The target is UZ05_CHB002000776, a UPF0102 family protein from the Bacteroidota/Chlorobiota group. The site spans one face of a helix, the neighbouring strands and loop, and the target's C-terminal tail. The binder is a 117-residue nanobody, numbered sequentially rather than by an antibody scheme. All structures and outcomes here are computed predictions, untested by experiment.

Target: MNLGKRGEEIARKYFEELGFELAAENYRFERAETDLIVKDDSKKLIVFVEVKTRRNKKYGEPEESISEKKVQQLIKSAQGFVMMNPQYEDYEKRFDVASIMITGGKEELRHLENVI

Starting nanobody: EVQLVESGGGLVQPGGSLRLSCVGSGRTDSIIYMGWYRQAPGQEPEFLARITRNGYINYADSVKGRFTISRDLAKSTVYLQMDYLKPEDTAVYYCNALSSYYLERAWGQGTQVTVSS

Predicted structure:
């Protein structure tokens, strides 16, 4: 399993432990993509998650902030998702980052809410 | 629908300061973030700063340390404090917001900032 897929799996389980349900993985709309989309129907909340994964020895800690280019991509793919899934039109939308560091067999996840 | 109105622009000497304001109206309860962009003549719009509903702040590297974004949630207002202004900061400054409903972006009409001796 490559590093990116490992990170996405860790993030998915983390959100499931928080009580979210999976709505989509690796969602793509017009060349824009969101790594993970989760929902909580009881709160009428859908969360678009960017998953960042790094190894410490080569690249240091994962970058916690997201670039403006990536912000635009996340918004575009989220717009596409809501357009194709109108049942979520009145849900609150949130954009989060799951930052995962994998170092020497250890996995550390930092969850940043509302980064957009 | 969200409407945004900027104010506080003007002429200032190099090294000076200005404080911009942006007042939101309409369906302001749907706002996910508010932020600032600027556009100089012949240039693409440049992101400057953003503050989210829960208070996370992002700055462009070009203004970090000189510009400060803040807000007054009760007034649906965001501010941009601009210090140590340089001639290169001359531009029209735009407030923007992202609405939760339809994920629509709203833009103000802009306020001119001119840094010149």
């Amino acid at each position: 399993m490559n590093l990116g897929k490992r990170g996405e799996e860790i993030a998915r389980k983390y959100f499931e432990e928080l009580g979210f349900e999976l709505a989509a993985e690796n969602y793509r709309f017009e060349r824009a993509e969101t790594d993970l989309i989760v929902k909580d129907d009881s709160k009428k909340l859908i969360v678009f998650v960017e998953v960042k994964t790094r190894r410490n020895k080569k690249y240091g800690e994962p970058e916690e902030s997201i670039s403006e280019k990536k912000v635009q991509q996340l918004i575009k793919s989220a717009q596409g998702f809501v357009m194709m899934n109108p049942q979520y039109e009145d849900y609150e939308k949130r954009f989060d980052v799951a930052s995962i560091m994998i170092t020497g067999g250890k996995e550390e996840l930092r969850h940043l809410e509302n980064v957009i | 629908e969200v409407q945004l109105v900027e104010s506080g622009g003007g002429l200032v000497q190099p090294g000076g300061s200005l404080r911009l304001s942006c007042v939101g109206s309409g369906r302001t309860d749907s706002i996910i973030y508010m932020g600032w962009y600027r556009q100089a003549p012949g240039q693409e719009p440049e992101f400057l700063a953003r503050i989210t509903r829960n208070g996370y702040i992002n700055y462009a590297d070009s203004v970090k340390g000189r510009f400060t974004i803040s807000r007054d949630l009760a007034k649906s207002t965001v501010y941009l404090q601009m210090d140590y202004l340089k001639p290169e900061d001359t531009a029209v400054y735009y407030c923007n917001a992202l609405s939760s409903y339809y994920l629509e972006r709203a833009w103000g009409q802009g306020t001119q900032v001119t840094v010149s001796s």

At the start, the nanobody's Arg50 and Arg53 in CDR2 form salt bridges with target Glu68 and Glu92, respectively. In CDR3, Leu103 lies against target Ala78, Gln79, Lys93 and Phe95, and its backbone hydrogen bonds to Gln79. Each mutant is made from the incumbent, meaning the best design so far, and compared with it. Mutations are always in the nanobody.

The mutant with arginine 50 to tryptophan and arginine 53 to lysine has a looser predicted grip than the starting design. It has no reliable placement on the target, so its contacts are unknown. Arg50 pairs with target Glu68 and rests on Val71. Tryptophan cannot replace that charge, whereas lysine keeps the charge at 53, so position 50 is the likelier culprit.

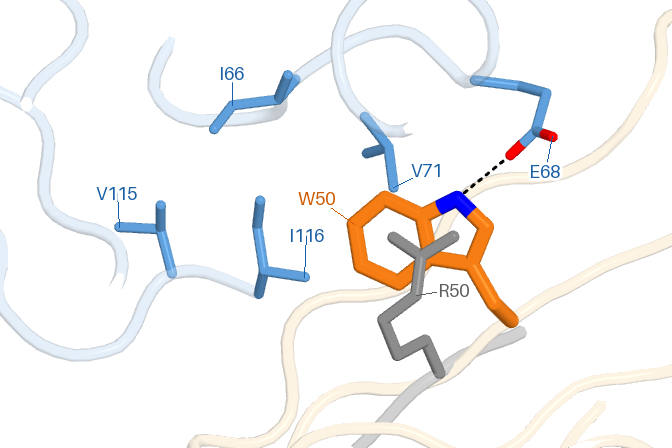
Arginine 50 to tryptophan, with the old side chain gray, the new one orange, and target residues including Glu68 and Val71 blue. Dashes in these pictures mark polar contacts in a single prediction; the text follows the consensus of the predictions, so the two can differ.

Here leucine 98 to valine and serine 100 to tryptophan, both in CDR3, are examined. Predicted binding is essentially unaffected, and the incumbent stays. Ser100 only grazes the target, while Trp100 lies against its Phe48, Ala78, Val82, Lys93 and Phe95. The shorter Val98 keeps little of leucine's contact with target Ile75. The nanobody also shifts, gaining backbone hydrogen bonds to target Gln79 but losing bonds to Glu68 and Asn114, so gains and losses may cancel.

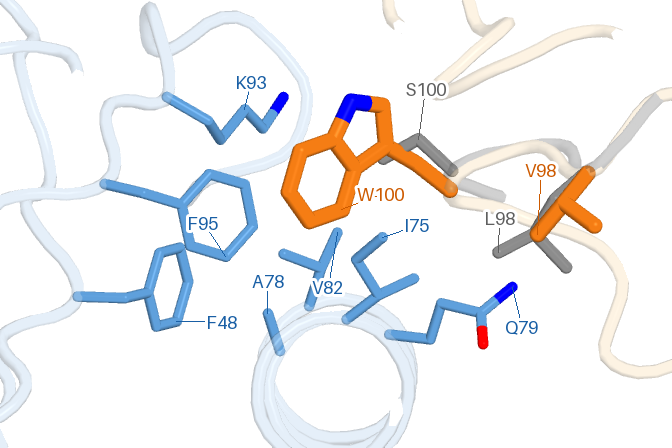
Serine 100 to tryptophan and leucine 98 to valine near target Phe48, Ile75 and Phe95, with the old binder laid onto the new pose.

The likely effect of arginine 53 to histidine with arginine 105 to serine is that binding gets neither stronger nor weaker, and neither is kept. The salt bridge to target Glu92 disappears, as does the hydrogen bond from Arg105 in CDR3 to target Gln72. Neither replacement finds a lasting partner, and contacts with target Val71 and Asn114 are lost elsewhere. The contacts don't explain why this costs so little.

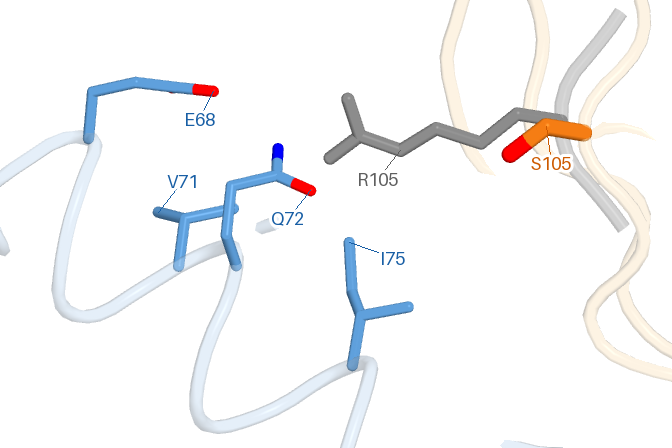
Arginine 105 to serine beside target Glu68, Gln72 and Ile75.

With arginine 50 to tyrosine and asparagine 58 to methionine, the modelled grip is looser than before. No dependable bound structure emerges. Asn58 in CDR2 only brushes target Ser65 and Val115, so the more obvious loss is again the positive charge facing Glu68, which tyrosine cannot supply.

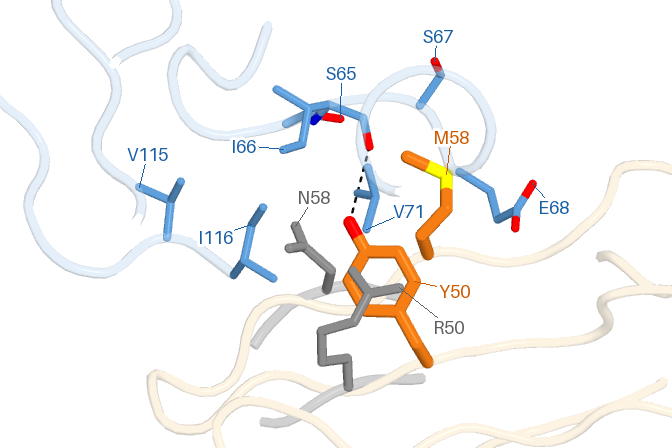
Arginine 50 to tyrosine and asparagine 58 to methionine near target Ser65, Glu68 and Val115.

Next come arginine 50 to leucine and serine 100 to asparagine, which diminish predicted binding. The docking is uncertain. Leucine might suit target Val71, but it offers nothing to the carboxylate of Glu68. Aromatic and aliphatic replacements have now fared alike, which suggests the charge matters, though each comes with a second mutation.

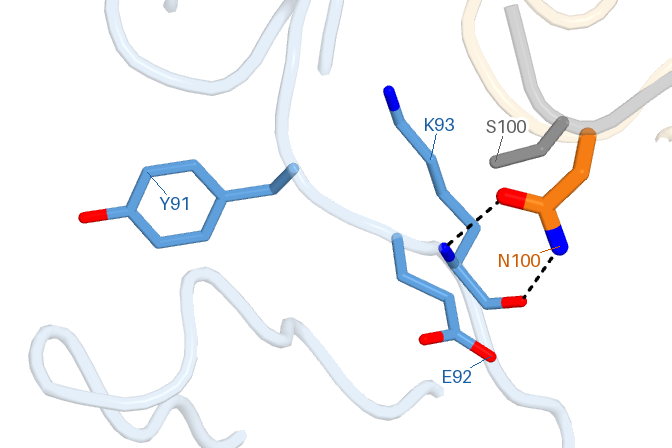
Serine 100 to asparagine beside target Tyr91, Glu92 and Lys93.

The expected effect of glutamate 104 to isoleucine with arginine 105 to leucine is weaker binding. Glu104 has no stable target contact, Arg105 bonds to target Gln72, and the mutant cannot be placed with confidence. Since serine at 105 was tolerated, losing that bond seems insufficient as an explanation. Adjacent hydrophobic residues might instead change how CDR3 sits.

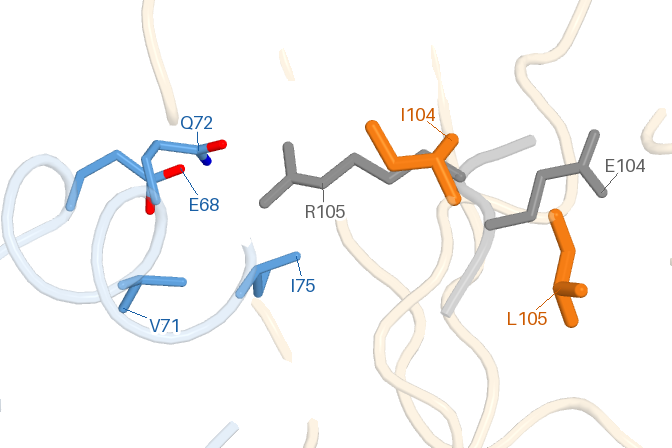
Arginine 105 to leucine and glutamate 104 to isoleucine, laid onto the earlier pose near target Gln72 and Ile75.

The mutant carrying serine 100 to glutamate and leucine 103 to tryptophan is predicted to hold on more loosely. Its binding geometry is unresolved, and either mutation could be responsible. Tryptophan may be too bulky for leucine's place between the target's helix and Phe95, while glutamate brings a negative charge near target Glu92.

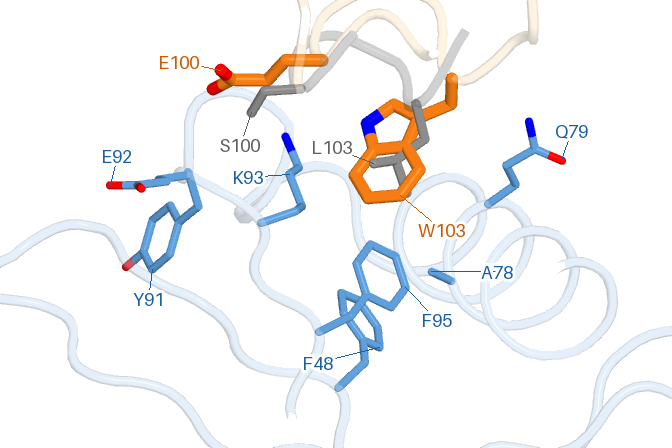
Leucine 103 to tryptophan and serine 100 to glutamate near target Ala78, Glu92 and Phe95.

Consider isoleucine 32 to phenylalanine with tyrosine 56 to serine. Computed binding is diminished, and no convincing complex forms. Ile32 in CDR1 sits just within reach of target Lys93, Phe95 and Ile116, where a rigid ring may fit poorly. Tyr56 in CDR2 covers target Asn114 and Val115, a surface serine is probably too short to reach.

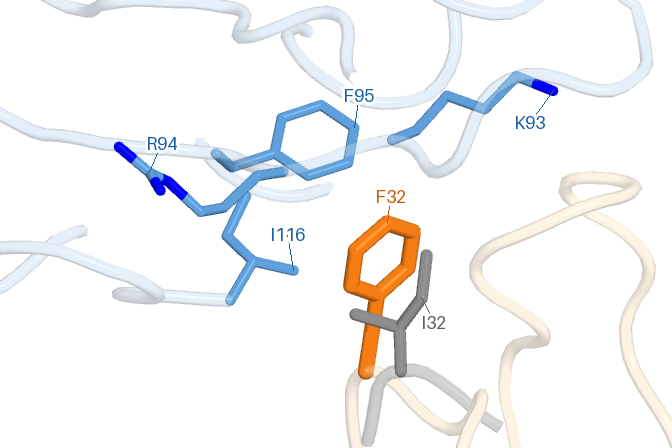
Isoleucine 32 to phenylalanine beside target Lys93, Phe95 and Ile116.

The predicted effect of isoleucine 32 to leucine with tyrosine 56 to arginine is that binding gets stronger, making this the new incumbent. Leu32 still touches the target only lightly. Arg56 keeps the contact with target Val115 and adds a hydrogen bond to the backbone of Glu113, although nanobody Thr52 loses its bond to the target's Asn114 backbone. Arginine's long stem and hydrogen-donating tip plausibly suit this exposed stretch of chain, but the two mutations share the credit.

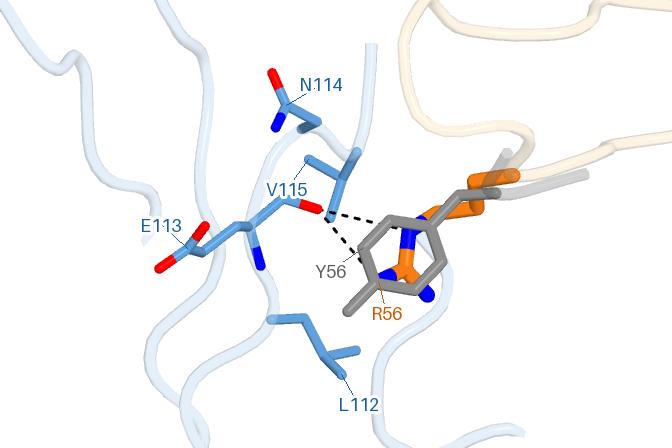
Tyrosine 56 to arginine beside target Glu113, Asn114 and Val115.

With asparagine 58 to methionine and leucine 103 to tyrosine, the predicted grip is far looser than the new incumbent's. The mutant finds no well-defined position. Asn58 has only a glancing contact with target Val115, so suspicion falls on 103, where a larger ring and a hydroxyl would have to fit against target Ala78 and Phe95. Methionine 58 has appeared only in losing mutants, however, and cannot be cleared.

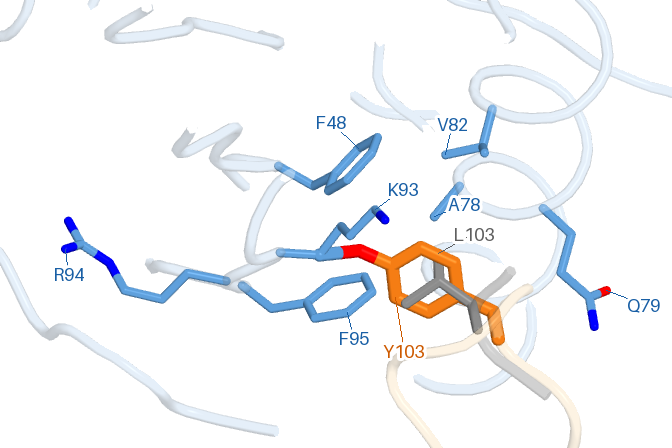
Leucine 103 to tyrosine among target Ala78, Gln79, Lys93 and Phe95.

Here the mutations are serine 100 to tyrosine and leucine 103 to lysine. Modelled binding is greatly diminished, with no trustworthy contacts to inspect. An earlier mutant accommodated tryptophan at 100, which makes bulk there a less persuasive cause. Lysine at 103 would put a charge into a largely nonpolar recess, beside the target's own Lys93.

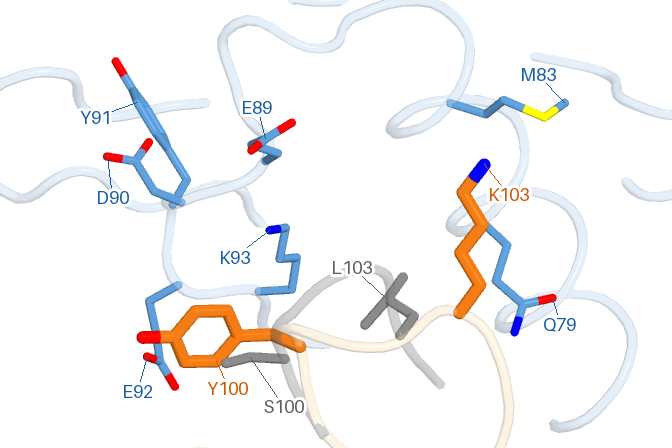
Leucine 103 to lysine and serine 100 to tyrosine, laid onto the earlier pose near target Gln79, Glu92 and Lys93.

Threonine 52 to asparagine with leucine 103 to glutamine is expected to make binding much weaker. Thr52 in CDR2 rests on target Ile116 in the incumbent, while the mutant's arrangement is uncertain. Glutamine is fairly close to leucine in size but polar, so the result suggests that position 103 needs hydrophobic character as well as a suitable shape.

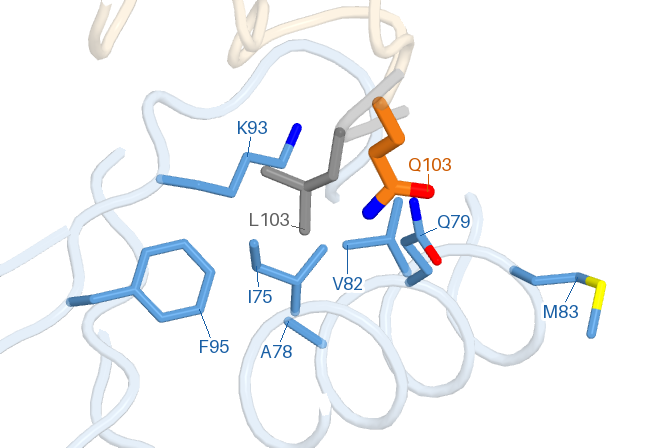
Leucine 103 to glutamine, laid onto the earlier pose near target Ala78, Gln79 and Phe95.

The mutant with tyrosine 101 to lysine and tyrosine 102 to threonine has a far tighter predicted grip and becomes the incumbent. Before, these CDR3 tyrosines reach only target Glu89, Tyr101 very lightly. Now Lys101 hydrogen bonds to the backbone of target Asp90, lies along Glu92, and bonds through its own backbone to Lys93. Thr102 makes no persistent contact, but nanobody Ser100 gains a hydrogen bond to target Glu92. A flexible, positive side chain seems well matched to this acidic stretch, and the smaller neighbour may help the loop settle.

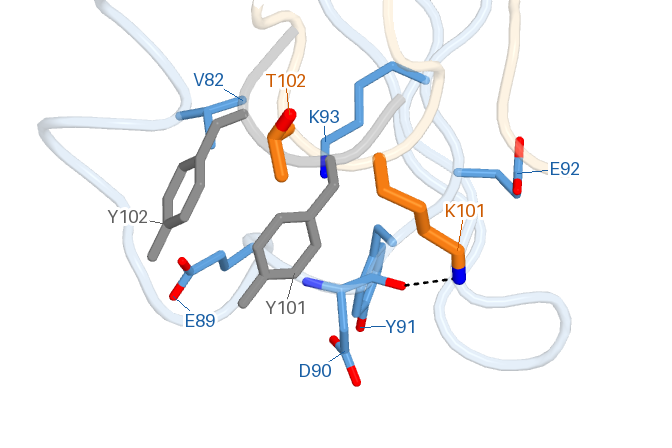
Tyrosine 101 to lysine and tyrosine 102 to threonine near target Glu89, Asp90, Glu92 and Lys93.

Now take asparagine 54 to aspartate with arginine 105 to lysine. Predicted binding is enhanced, and both are carried forward. In CDR2, Asn54 simply rests against target Asn114, whereas Asp54 also hydrogen bonds to it, as a carboxylate readily does with an amide. Lys105 keeps the bond to target Gln72 while giving up the contact arginine has by now made with Ile75. The new bond is a plausible source of the gain, though neither mutation is tested alone.

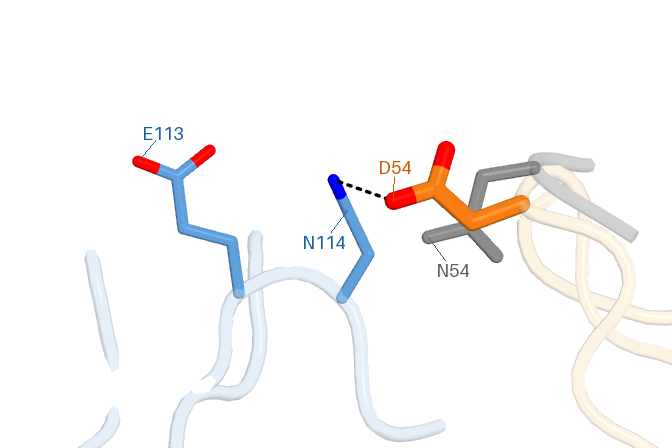
Asparagine 54 to aspartate beside target Glu113 and Asn114.

The computed effect of threonine 52 to asparagine with serine 100 to phenylalanine is that binding stays about level, so the incumbent remains. Asn52 adds hydrogen bonds to the backbone of target Asn114 and Ile116, and nanobody Leu32 gains contact with Ile116. Phe100 keeps the backbone pairing with target Lys93 but trades serine's hydrogen bond to Glu92 for packing, while nanobody Lys101 loses its contact with that glutamate. These changes may offset each other. Tolerance of Asn52 here also points to Gln103 as the problem in their earlier pairing.

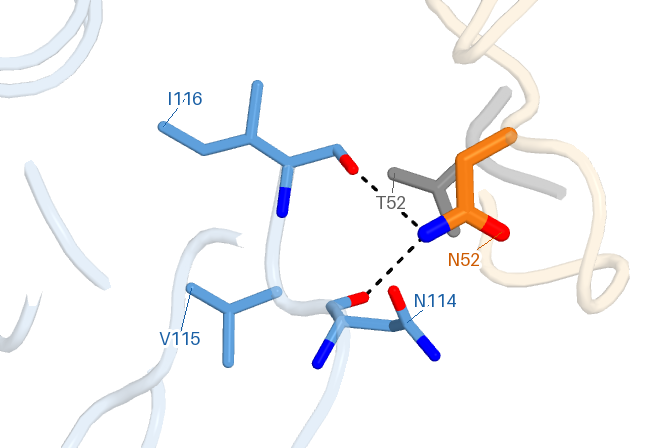
Threonine 52 to asparagine beside target Asn114, Val115 and Ile116.

With aspartate 54 to asparagine and lysine 101 to threonine, the modelled grip is looser than before. Asn54 bonds to the backbone of target Glu113 in place of the bond to Asn114. Thr101 retains the backbone bond to target Lys93 but loses lysine's contacts with Asp90 and Glu92. That fits a role for length and charge at 101, although the reversion at 54 may contribute.

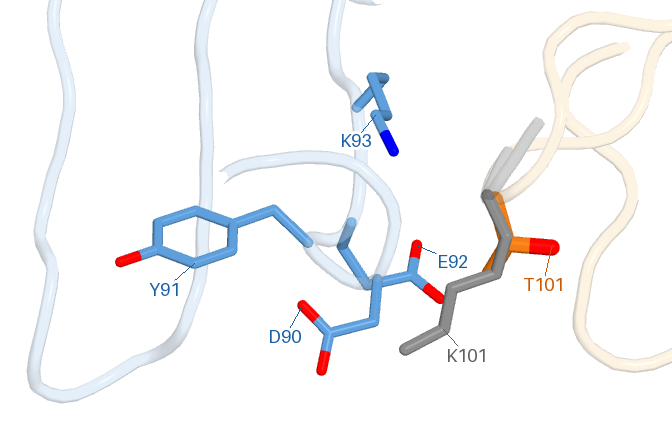
Lysine 101 to threonine beside target Asp90, Glu92 and Lys93.

Here arginine 56 to glutamine is paired with serine 100 to arginine. Predicted binding is sharply diminished, and the nanobody has no clear docking position. In the incumbent, Arg56 lies on target Val115, and Ser100 bonds to target Glu92 and the Lys93 backbone. Glutamine may cover the valine less well, and arginine at 100 may be repelled by Lys93, but these possibilities cannot be separated.

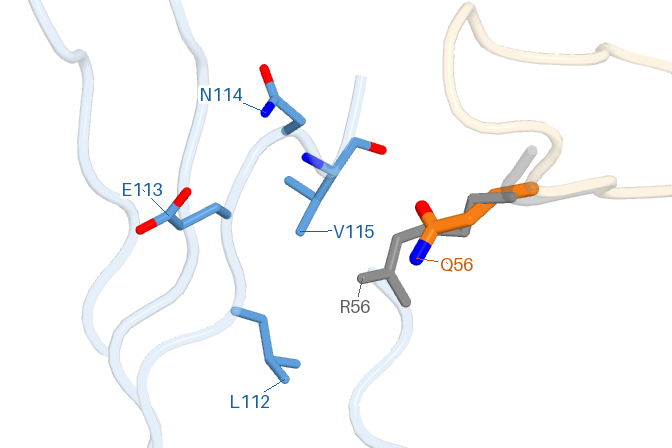
Arginine 56 to glutamine beside target Glu113, Asn114 and Val115.

The expected effect of lysine 101 to isoleucine with leucine 103 to lysine is that binding gets far weaker. No credible bound arrangement is found. The pair reverses the incumbent's chemistry, putting a hydrophobic residue by target Asp90 and Glu92 and a charged one by Ala78 and Phe95, so both mutations could hurt.

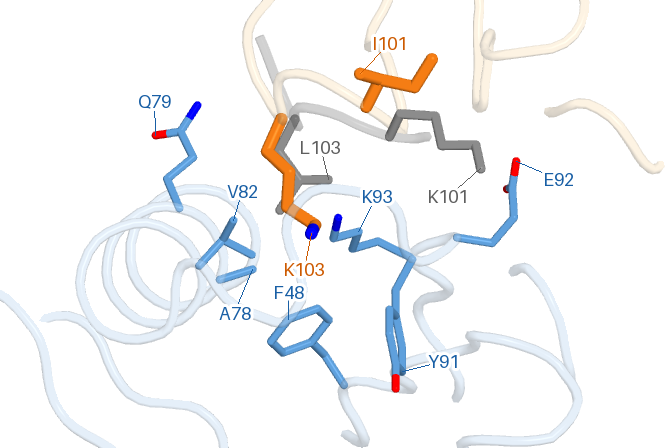
Leucine 103 to lysine and lysine 101 to isoleucine, laid onto the earlier pose near target Ala78, Glu92 and Lys93.

The best design overall combines isoleucine 32 to leucine, asparagine 54 to aspartate, tyrosine 56 to arginine, tyrosine 101 to lysine, tyrosine 102 to threonine and arginine 105 to lysine. It is predicted to bind far better than the start, with a confidently modelled interface.

Final nanobody: EVQLVESGGGLVQPGGSLRLSCVGSGRTDSILYMGWYRQAPGQEPEFLARITRDGRINYADSVKGRFTISRDLAKSTVYLQMDYLKPEDTAVYYCNALSSKTLEKAWGQGTQVTVSS

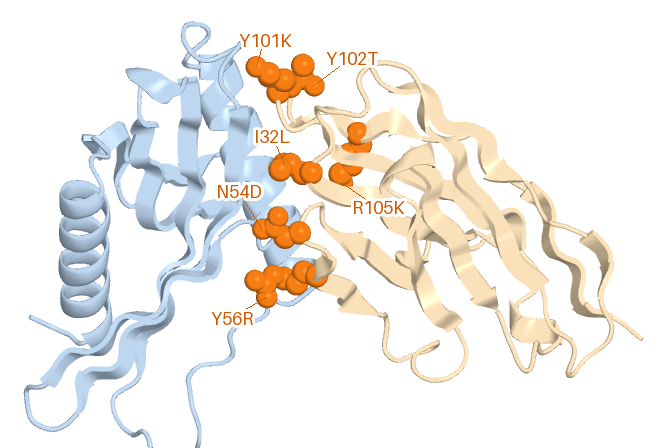
The whole final complex, with the target pale blue, the binder pale orange, and side chains that differ from the start as orange spheres.

Against this target, the predictions favor keeping Arg50 opposite target Glu68 and a medium-sized aliphatic residue, Leu103, against target Ala78 and Phe95. Every mutant replacing either fares worse, though always with another mutation alongside. The nanobody's Tyr33 and Leu98 cover target Ile75, while its framework Tyr37 and Phe47 also meet Glu68.

Around that core, they favor a long, positive side chain at 101 facing target Asp90 and Glu92, with threonine at 102 and the CDR3 backbone bonded to target Lys93. Along the target's tail, the preferred combination has an acceptor, Asp54, for target Asn114 and a long side chain, Arg56, over target Val115, accompanied by Leu32 near target Phe95 and Lys105 at target Gln72.

Nanobody positions 52, 53, 98, 100 and 105 tolerate some change, but extra contacts there do not necessarily improve predicted binding. The clearest things to avoid are an uncharged residue at 50 and an aromatic, polar or charged one at 103. More tentatively, the predictions also disfavor shorter neutral residues at 56 or 101, a charge at 100, and a hydrophobic pair at 104 and 105.